The target is a tyrosine specific protein phosphatases domain-containing protein from Alphaproteobacteria.

Target sequence: MPSTLYWIDTPDSLRLAIMARPRADDWLEDEIAHWRDSGVGIVVSLLEDEEVEALALQREAGLCADSGIAFHRFPIPDRGLPDDTGQAVRFAAEIASAGKPIAIHCRAGIGRSSLMAAAMLVADGMDPVAALTAIESARGLSIPDTEAQRAWVLALER

Starting minibinder sequence: MSESDKAYLREFFEEQKEHVRQEFKKKKKLTKEKEEKKEELIRLLDEMYQKLLSSDGSPYAVDRIMDKLMKYVPERLEEILR

The two are predicted to dock like this:
Amino acid sequence: MPSTLYWIDTPDSLRLAIMARPRADDWLEDEIAHWRDSGVGIVVSLLEDEEVEALALQREAGLCADSGIAFHRFPIPDRGLPDDTGQAVRFAAEIASAGKPIAIHCRAGIGRSSLMAAAMLVADGMDPVAALTAIESARGLSIPDTEAQRAWVLALER
Amino acid sequence: MSESDKAYLREFFEEQKEHVRQEFKKKKKLTKEKEEKKEELIRLLDEMYQKLLSSDGSPYAVDRIMDKLMKYVPERLEEILR
């Protein structure tokens, strides 16, 4: 049973999902096949190096490449913020403009994934409050993890 | 464990239990023994959920156990429904 992709409802052509981290070991190839079958062309991992090791996800990048999925990393501390807001915003804008369906994951697809997803939606022209509403509706849970994370999103400029 | 960690854990175990229930619903005739084994599997999933929810362990260690359950549950279902 593959992990759920939570597609965010947007008024334009941006196709963006958040999700929990893929399951490792015997399941990892199946998870990536599910992304491909769902039309995902870009995966963004927000996991730090220590998390990749702890979750046994070292093969994720290579398996994405083998499946024709562009794989990008942008590490963010768990329950934290990007170190450099400008870098995060530029990265989000670049990925959002690529013209392919995007899936973003952290560990649970709740906190950090919502930050990057919001940055991409805002780069695409959405108001930050509207972005949080759309992400929360798609995820079906309260997002993000912390008030600091929410404030970070609300401070983003279009 | 943060609130989002607890929500994620709950999501996982509810999905596993729902999968078990759906696989049994596909069978039109089940013996009393198979129904009992279904209920045992659901109880085991509930017990593991409660144990992990109260764990002081790393959330990553919990995630690795969840990955192992993804292998165990289908194998057990195949045995029961054979």
């Amino acid at each position: 049973m593959p992990s759920t992709l939570y597609w965010i409802d947007t008024p334009d052509s941006l196709r963006l999902a958040i999700m929990a981290r893929p399951r490792a070991d015997d399941w990892l190839e199946d998870e990536i096949a599910h992304w491909r079958d769902s039309g995902v062309g870009i995966v963004v991992s927000l996991l730090e190096d220590e998390e990749v090791e702890a979750l046994a996800l070292q093969r994720e990048a290579g398996l994405c490449a083998d499946s024709g999925i562009a794989f990008h990393r942008f590490p963010i501390p768990d329950r934290g913020l990007p170190d450099d807001t400008g870098q995060a915003v530029r990265f989000a804008a670049e990925i959002a403009s690529a013209g392919k369906p995007i899936a973003i994951h952290c560990r649970a697809g709740i906190g950090r994934s919502s930050l990057m997803a919001a940055a991409m939606l805002v780069a695409d022209g959405m108001d930050p409050v509207a972005a949080l509403t759309a992400i929360e509706s798609a995820r079906g849970l309260s997002i993000p993890d912390t008030e600091a994370q929410r404030a970070w999103v609300l401070a983003l400029e279009r | 464990m943060s609130e989002s960690d607890k929500a994620y854990l709950r999501e996982f175990f509810e999905e596993q239990k729902e999968h078990v229930r759906q696989e049994f619903k596909k069978k039109k005739k089940l013996t009393k023994e198979k129904e009992e084994k279904k209920e045992e599997l659901i109880r085991l999933l509930d017990e593991m959920y409660q144990k992990l929810l109260s764990s002081d362990g790393s959330p990553y260690a919990v995630d690795r156990i969840m990955d192992k359950l993804m292998k165990y549950v289908p194998e057990r279902l195949e045995e029961i429904l054979r």

All structures and binding outcomes described here are computed predictions, not measurements.

Q: How does the starting binder fare with phenylalanine in place of Tyr8 in helix 1 and arginine in place of Tyr60 in helix 3?

A: The pair is predicted to weaken binding greatly and is dropped. Originally, Tyr8 rests against target Ala20 and Ala108, while Tyr60 hydrogen-bonds to target Glu51 and lies against it, Ala54, Leu55 and Arg107. The variant cannot be placed reliably, and neither substitution can be blamed alone.

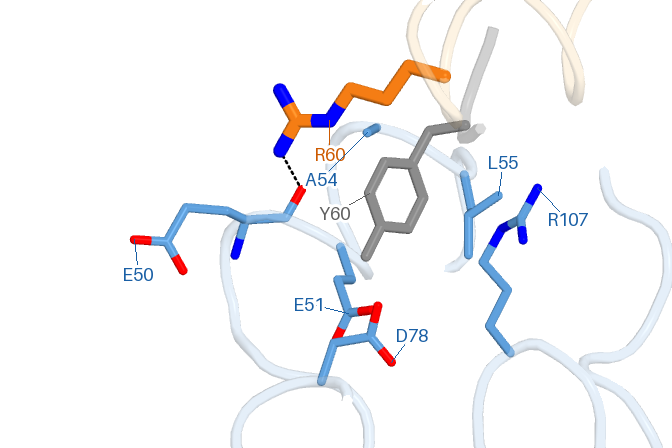
Arginine in place of Tyr60, with the old side chain gray, the new one orange, and target residues including Glu51, Leu55 and Arg107 blue. The close-ups each come from a single predicted structure, whose polar contacts are dashed; the description keeps to bonds found in a majority of the models.

Q: What does threonine in place of Lys71 do in the binder's helix 3?

A: The modelled interaction gets much weaker, so lysine stays. Lys71 forms a salt bridge with target Asp26, which a short, neutral threonine cannot reproduce. That loss may contribute, but no dependable bound structure emerges to check against.

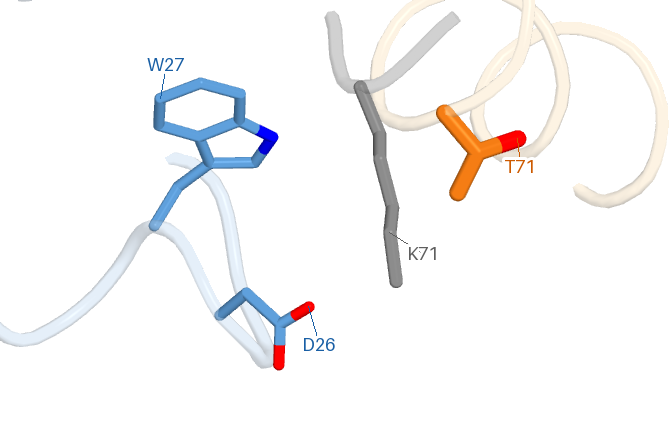
Threonine in place of Lys71, overlaid on the earlier design's pose, with target Asp26 and Trp27.

Q: What about aspartate in place of Tyr60 with tryptophan in place of Asp67, both in helix 3?

A: This design is expected to be a far weaker binder and is set aside. Asp67 normally forms a salt bridge with target Arg21, touches Arg23 and hydrogen-bonds to the Ala24 backbone. Losing its charge or the Tyr60 ring could be costly, but their effects are not separated and the new contacts are uncertain.

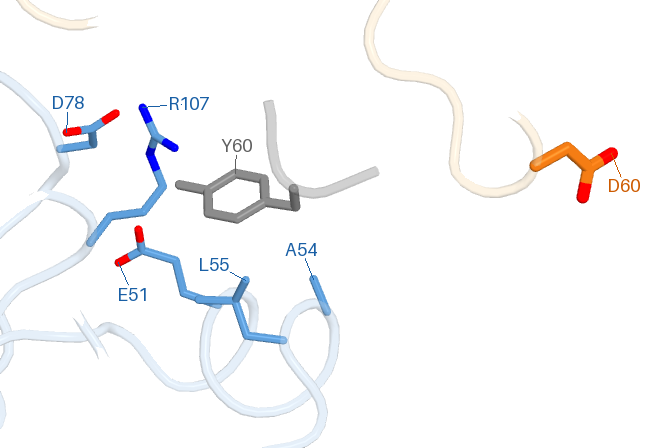
Aspartate in place of Tyr60, overlaid on the earlier design's pose, with target residues including Glu51, Asp78 and Arg107.

Q: How does asparagine in place of Ala7, in helix 1, affect the binder?

A: It is predicted to be harmful, and alanine remains. Both side chains touch target Leu141, so the contacts alone do not explain the result. A polar amide may suit that hydrophobic neighbor less well than a methyl group.

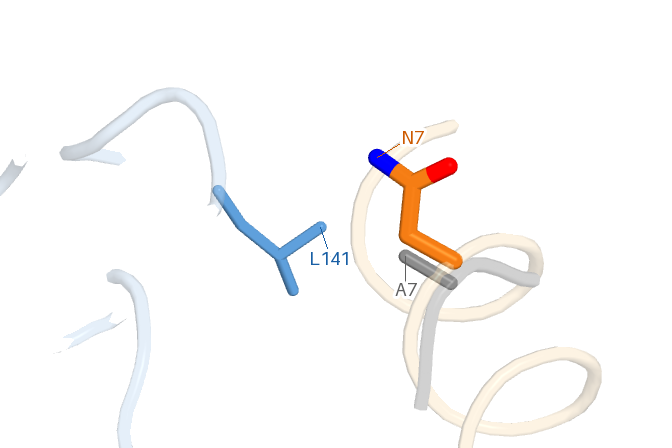
Asparagine in place of Ala7, beside target Leu141.

Q: What happens with glutamate in place of Arg64 in helix 3?

A: The modelled interaction gets weaker, so arginine is retained. Its salt bridge with target Asp25 disappears, and glutamate, sharing that aspartate's charge, finds no lasting partner. Binder Tyr60, Asp63 and Asp67 also lose some contact, although binder Tyr8 now reaches target Arg107.

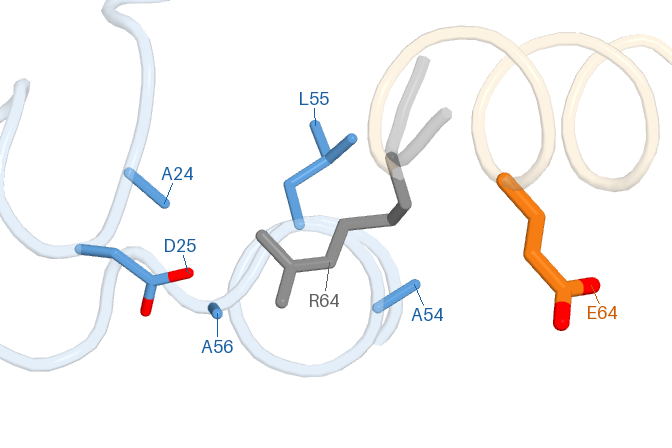
Glutamate in place of Arg64, with target residues including Asp25 and Leu55.

Q: What is the effect of alanine in place of Tyr8 in helix 1?

A: It is predicted to weaken binding sharply, leaving the starting sequence as the best design so far. The variant has no trustworthy placement. A methyl group probably cannot fill the space that the ring occupies against target Ala20 and Ala108.

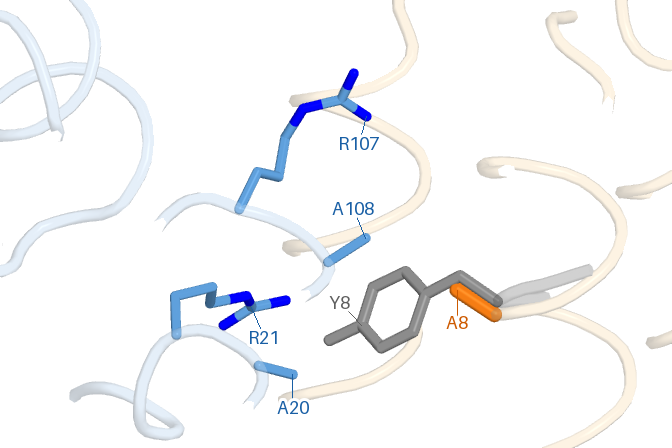
Alanine in place of Tyr8, with target Ala20, Arg21, Arg107 and Ala108.

Q: How does the binder respond to leucine in place of Gln16 in helix 1?

A: This is expected to be a stronger binder and becomes the best design so far. Glutamine only grazes target Met1, and leucine makes no persistent target contact, so the interface offers no clear explanation. Leucine might help stabilize the binder's own helix.

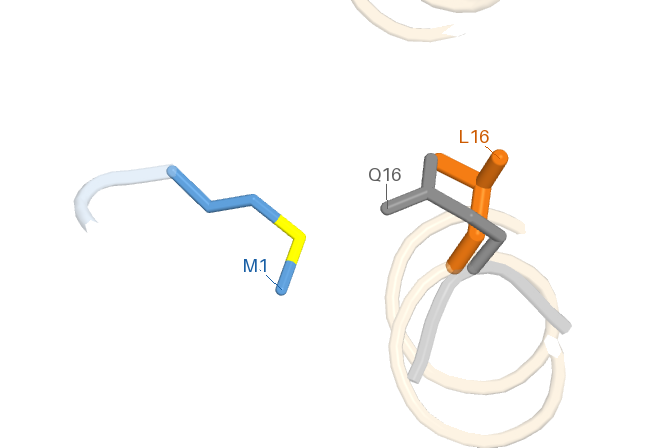
Leucine in place of Gln16, with target Met1.

Q: With Leu16 carried forward, what does glutamine in place of Met70 do in helix 3?

A: It is predicted to be harmless but brings no clear gain, and is not adopted. Methionine lies against target Met1, Arg23 and Trp27, whereas glutamine keeps only Arg23. Binder Lys71 now leans on target Trp27, perhaps compensating.

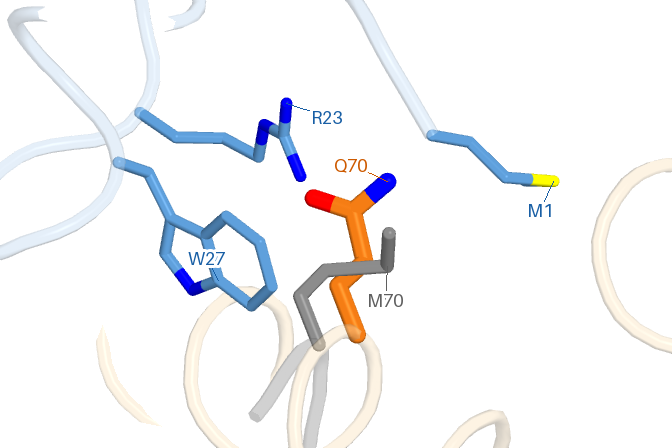
Glutamine in place of Met70, with target Met1, Arg23 and Trp27.

Q: What follows from valine in place of Glu11 in helix 1?

A: The substitution is predicted to weaken binding and is discarded. Glutamate hydrogen-bonds to target Tyr6 and forms a salt bridge with Arg139, while valine touches Leu141 instead. That hydrophobic contact seems a poor exchange for the polar ones. Binder Arg64 and Asp67 also lose their respective contacts with target Leu55 and Ala24.

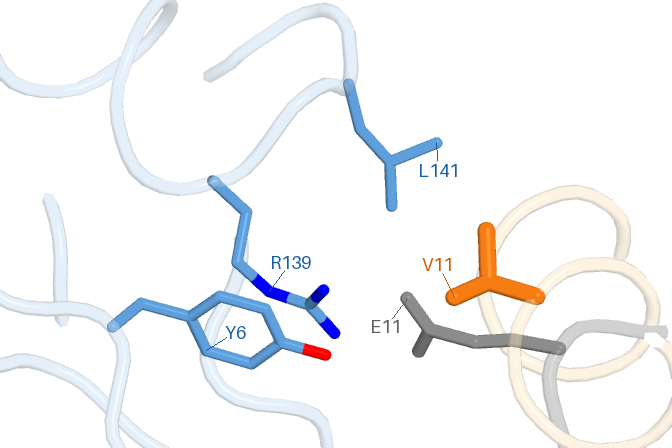
Valine in place of Glu11, with target Tyr6, Arg139 and Leu141.

Q: How does glutamate in place of Asp67, in helix 3, turn out?

A: It is predicted to be very harmful, so aspartate stays. Glutamate gives up the contacts with target Arg21, Arg23 and Ala24 and sits near the negatively charged Asp25. Binder Glu11 and Tyr60 lose hydrogen bonds too. Although the charge is unchanged, the extra methylene apparently carries it from a favorable site to a repulsive one.

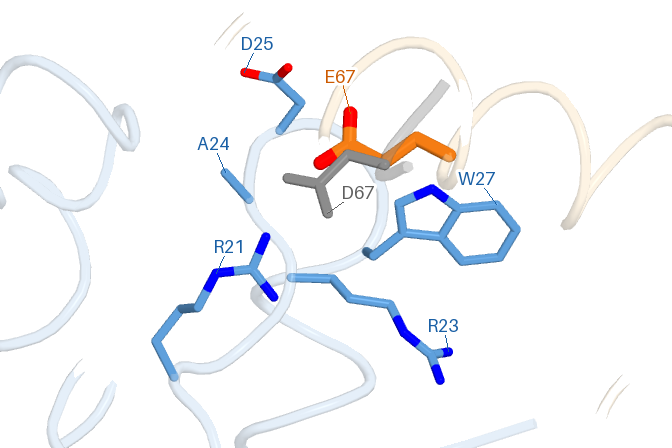
Glutamate in place of Asp67, with target residues including Arg21, Arg23, Ala24 and Asp25.

Q: What does valine in place of Arg64 do in helix 3?

A: The design is expected to be a weaker binder and is not kept. In the best design so far, arginine pairs with target Asp25 and touches Leu55; valine holds neither. Together with the glutamate result, this suggests that the position needs reach and positive charge.

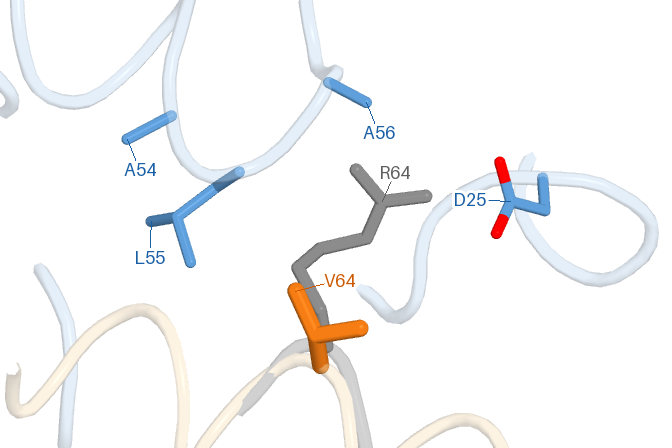
Valine in place of Arg64, with target Asp25, Ala54, Leu55 and Ala56.

Q: What about isoleucine in place of Tyr8 in helix 1, plus glutamine in place of Asp67 in helix 3?

A: The modelled interaction gets far weaker, and both are dropped. No convincing bound arrangement appears. Isoleucine lacks the flat ring that meets target Ala20 and Ala108, and glutamine lacks the charge that pairs with Arg21, so either or both could be responsible.

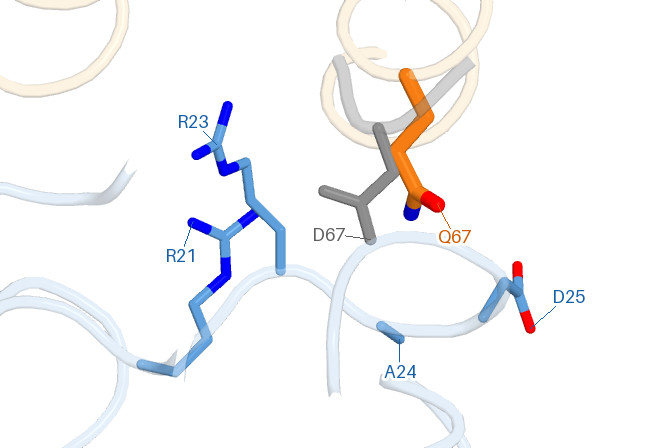
Glutamine in place of Asp67, with target Arg21, Arg23, Ala24 and Asp25.

Q: How does the binder fare with phenylalanine in place of Ala7 and tryptophan in place of Glu11, both in helix 1?

A: Together they are predicted to be very harmful, and neither is retained. The large rings may crowd the area where Ala7 meets target Leu141, and the charge that pairs with target Arg139 is gone. With the binder's placement uncertain, these explanations remain tentative.

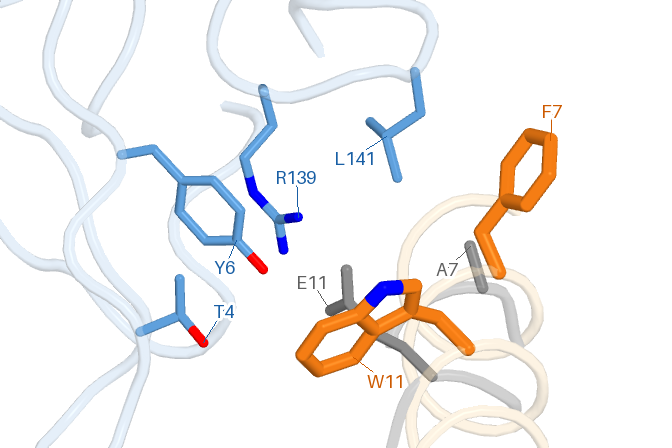
Tryptophan in place of Glu11 and phenylalanine in place of Ala7, with target Thr4, Tyr6, Arg139 and Leu141.

Q: What does alanine in place of Tyr8 do now that helix 1 carries Leu16?

A: It is again predicted to weaken binding, though less severely, and tyrosine stays. This time the complex can be modelled: alanine loses target Ala20 and only brushes Ala108. This supports the idea that the ring is needed to fill space.

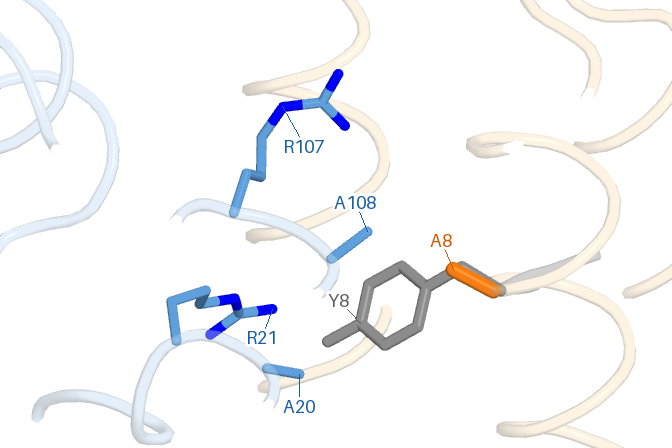
Alanine in place of Tyr8, shown with target Ala20, Arg21, Arg107 and Ala108.

Q: What happens with alanine in place of Met70 in helix 3?

A: The modelled interaction gets stronger, making this the best design so far. Alanine still touches target Arg23 and Trp27, while binder Leu16 picks up the contact with target Met1. Since glutamine is also tolerated, methionine seems dispensable, and a small, helix-favoring residue may allow a closer fit.

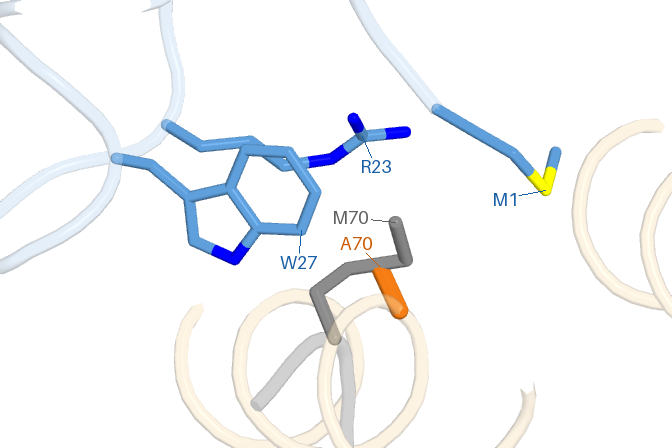
Alanine in place of Met70, with target Met1, Arg23 and Trp27.

Q: With Leu16 and Ala70 carried forward, what do threonine in place of Lys71 and alanine in place of Pro74 do in helix 3?

A: The pair is predicted to strengthen binding, and both are kept. Lysine's salt bridge to target Asp26 and its contact with Trp27 give way to a threonine hydrogen bond with Trp27. Ala74 rests against the same ring, whereas proline has no stable target contact.

Threonine alone is predicted to be very harmful in the starting binder, so its effect appears to depend on context. Removing proline may let the helix settle against the target, but Leu16 and Ala70 are also present, and no design isolates Ala74.

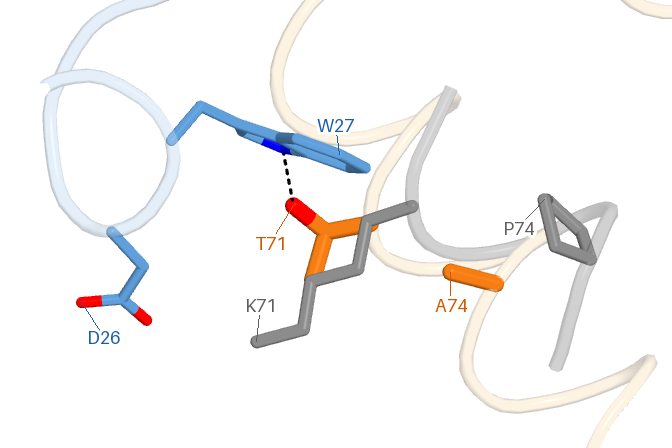
Threonine in place of Lys71 and alanine in place of Pro74, with target Asp26 and Trp27.

The best design overall carries Leu16, Ala70, Thr71 and Ala74. It is expected to be a far stronger binder than the starting design, and its interface is modelled with confidence.

Final sequence: MSESDKAYLREFFEELKEHVRQEFKKKKKLTKEKEEKKEELIRLLDEMYQKLLSSDGSPYAVDRIMDKLATYVAERLEEILR

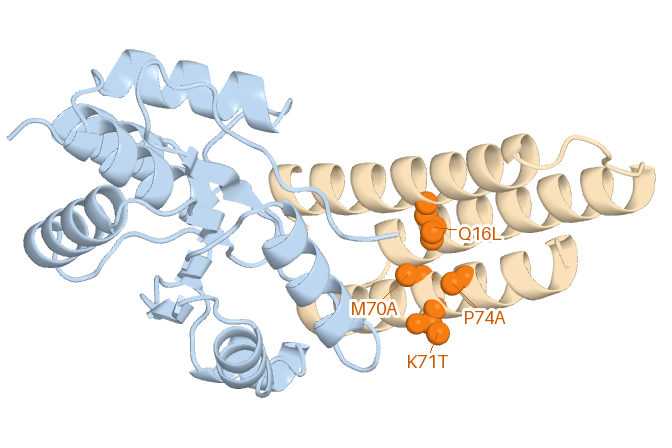
The whole final complex, with the target pale blue, the binder pale orange and side chains that differ from the start as orange spheres.

In the binder's helix 1, the predictions favor a small, nonpolar Ala7 against target Leu141, the Tyr8 ring against target Ala20 and Ala108, and an acidic Glu11 facing target Tyr6 and Arg139. They also favor a hydrophobic Leu16 near target Met1.

In helix 3, they favor a long, positive Arg64 for target Asp25 and a short, acidic Asp67 for target Arg21. Around target Trp27, they prefer the combination of small Ala70 and Ala74 with a hydrogen-bonding Thr71. Binder Ser4, Asp5, His19, Tyr60 and Asp63 also line the modelled interface, with the aspartates pairing with target Arg107, but none is tested individually.

The predictions argue against shrinking Tyr8 to alanine, lengthening Asp67, removing the charge of Glu11 or Arg64, putting asparagine at position 7, or introducing Thr71 without the accompanying substitutions.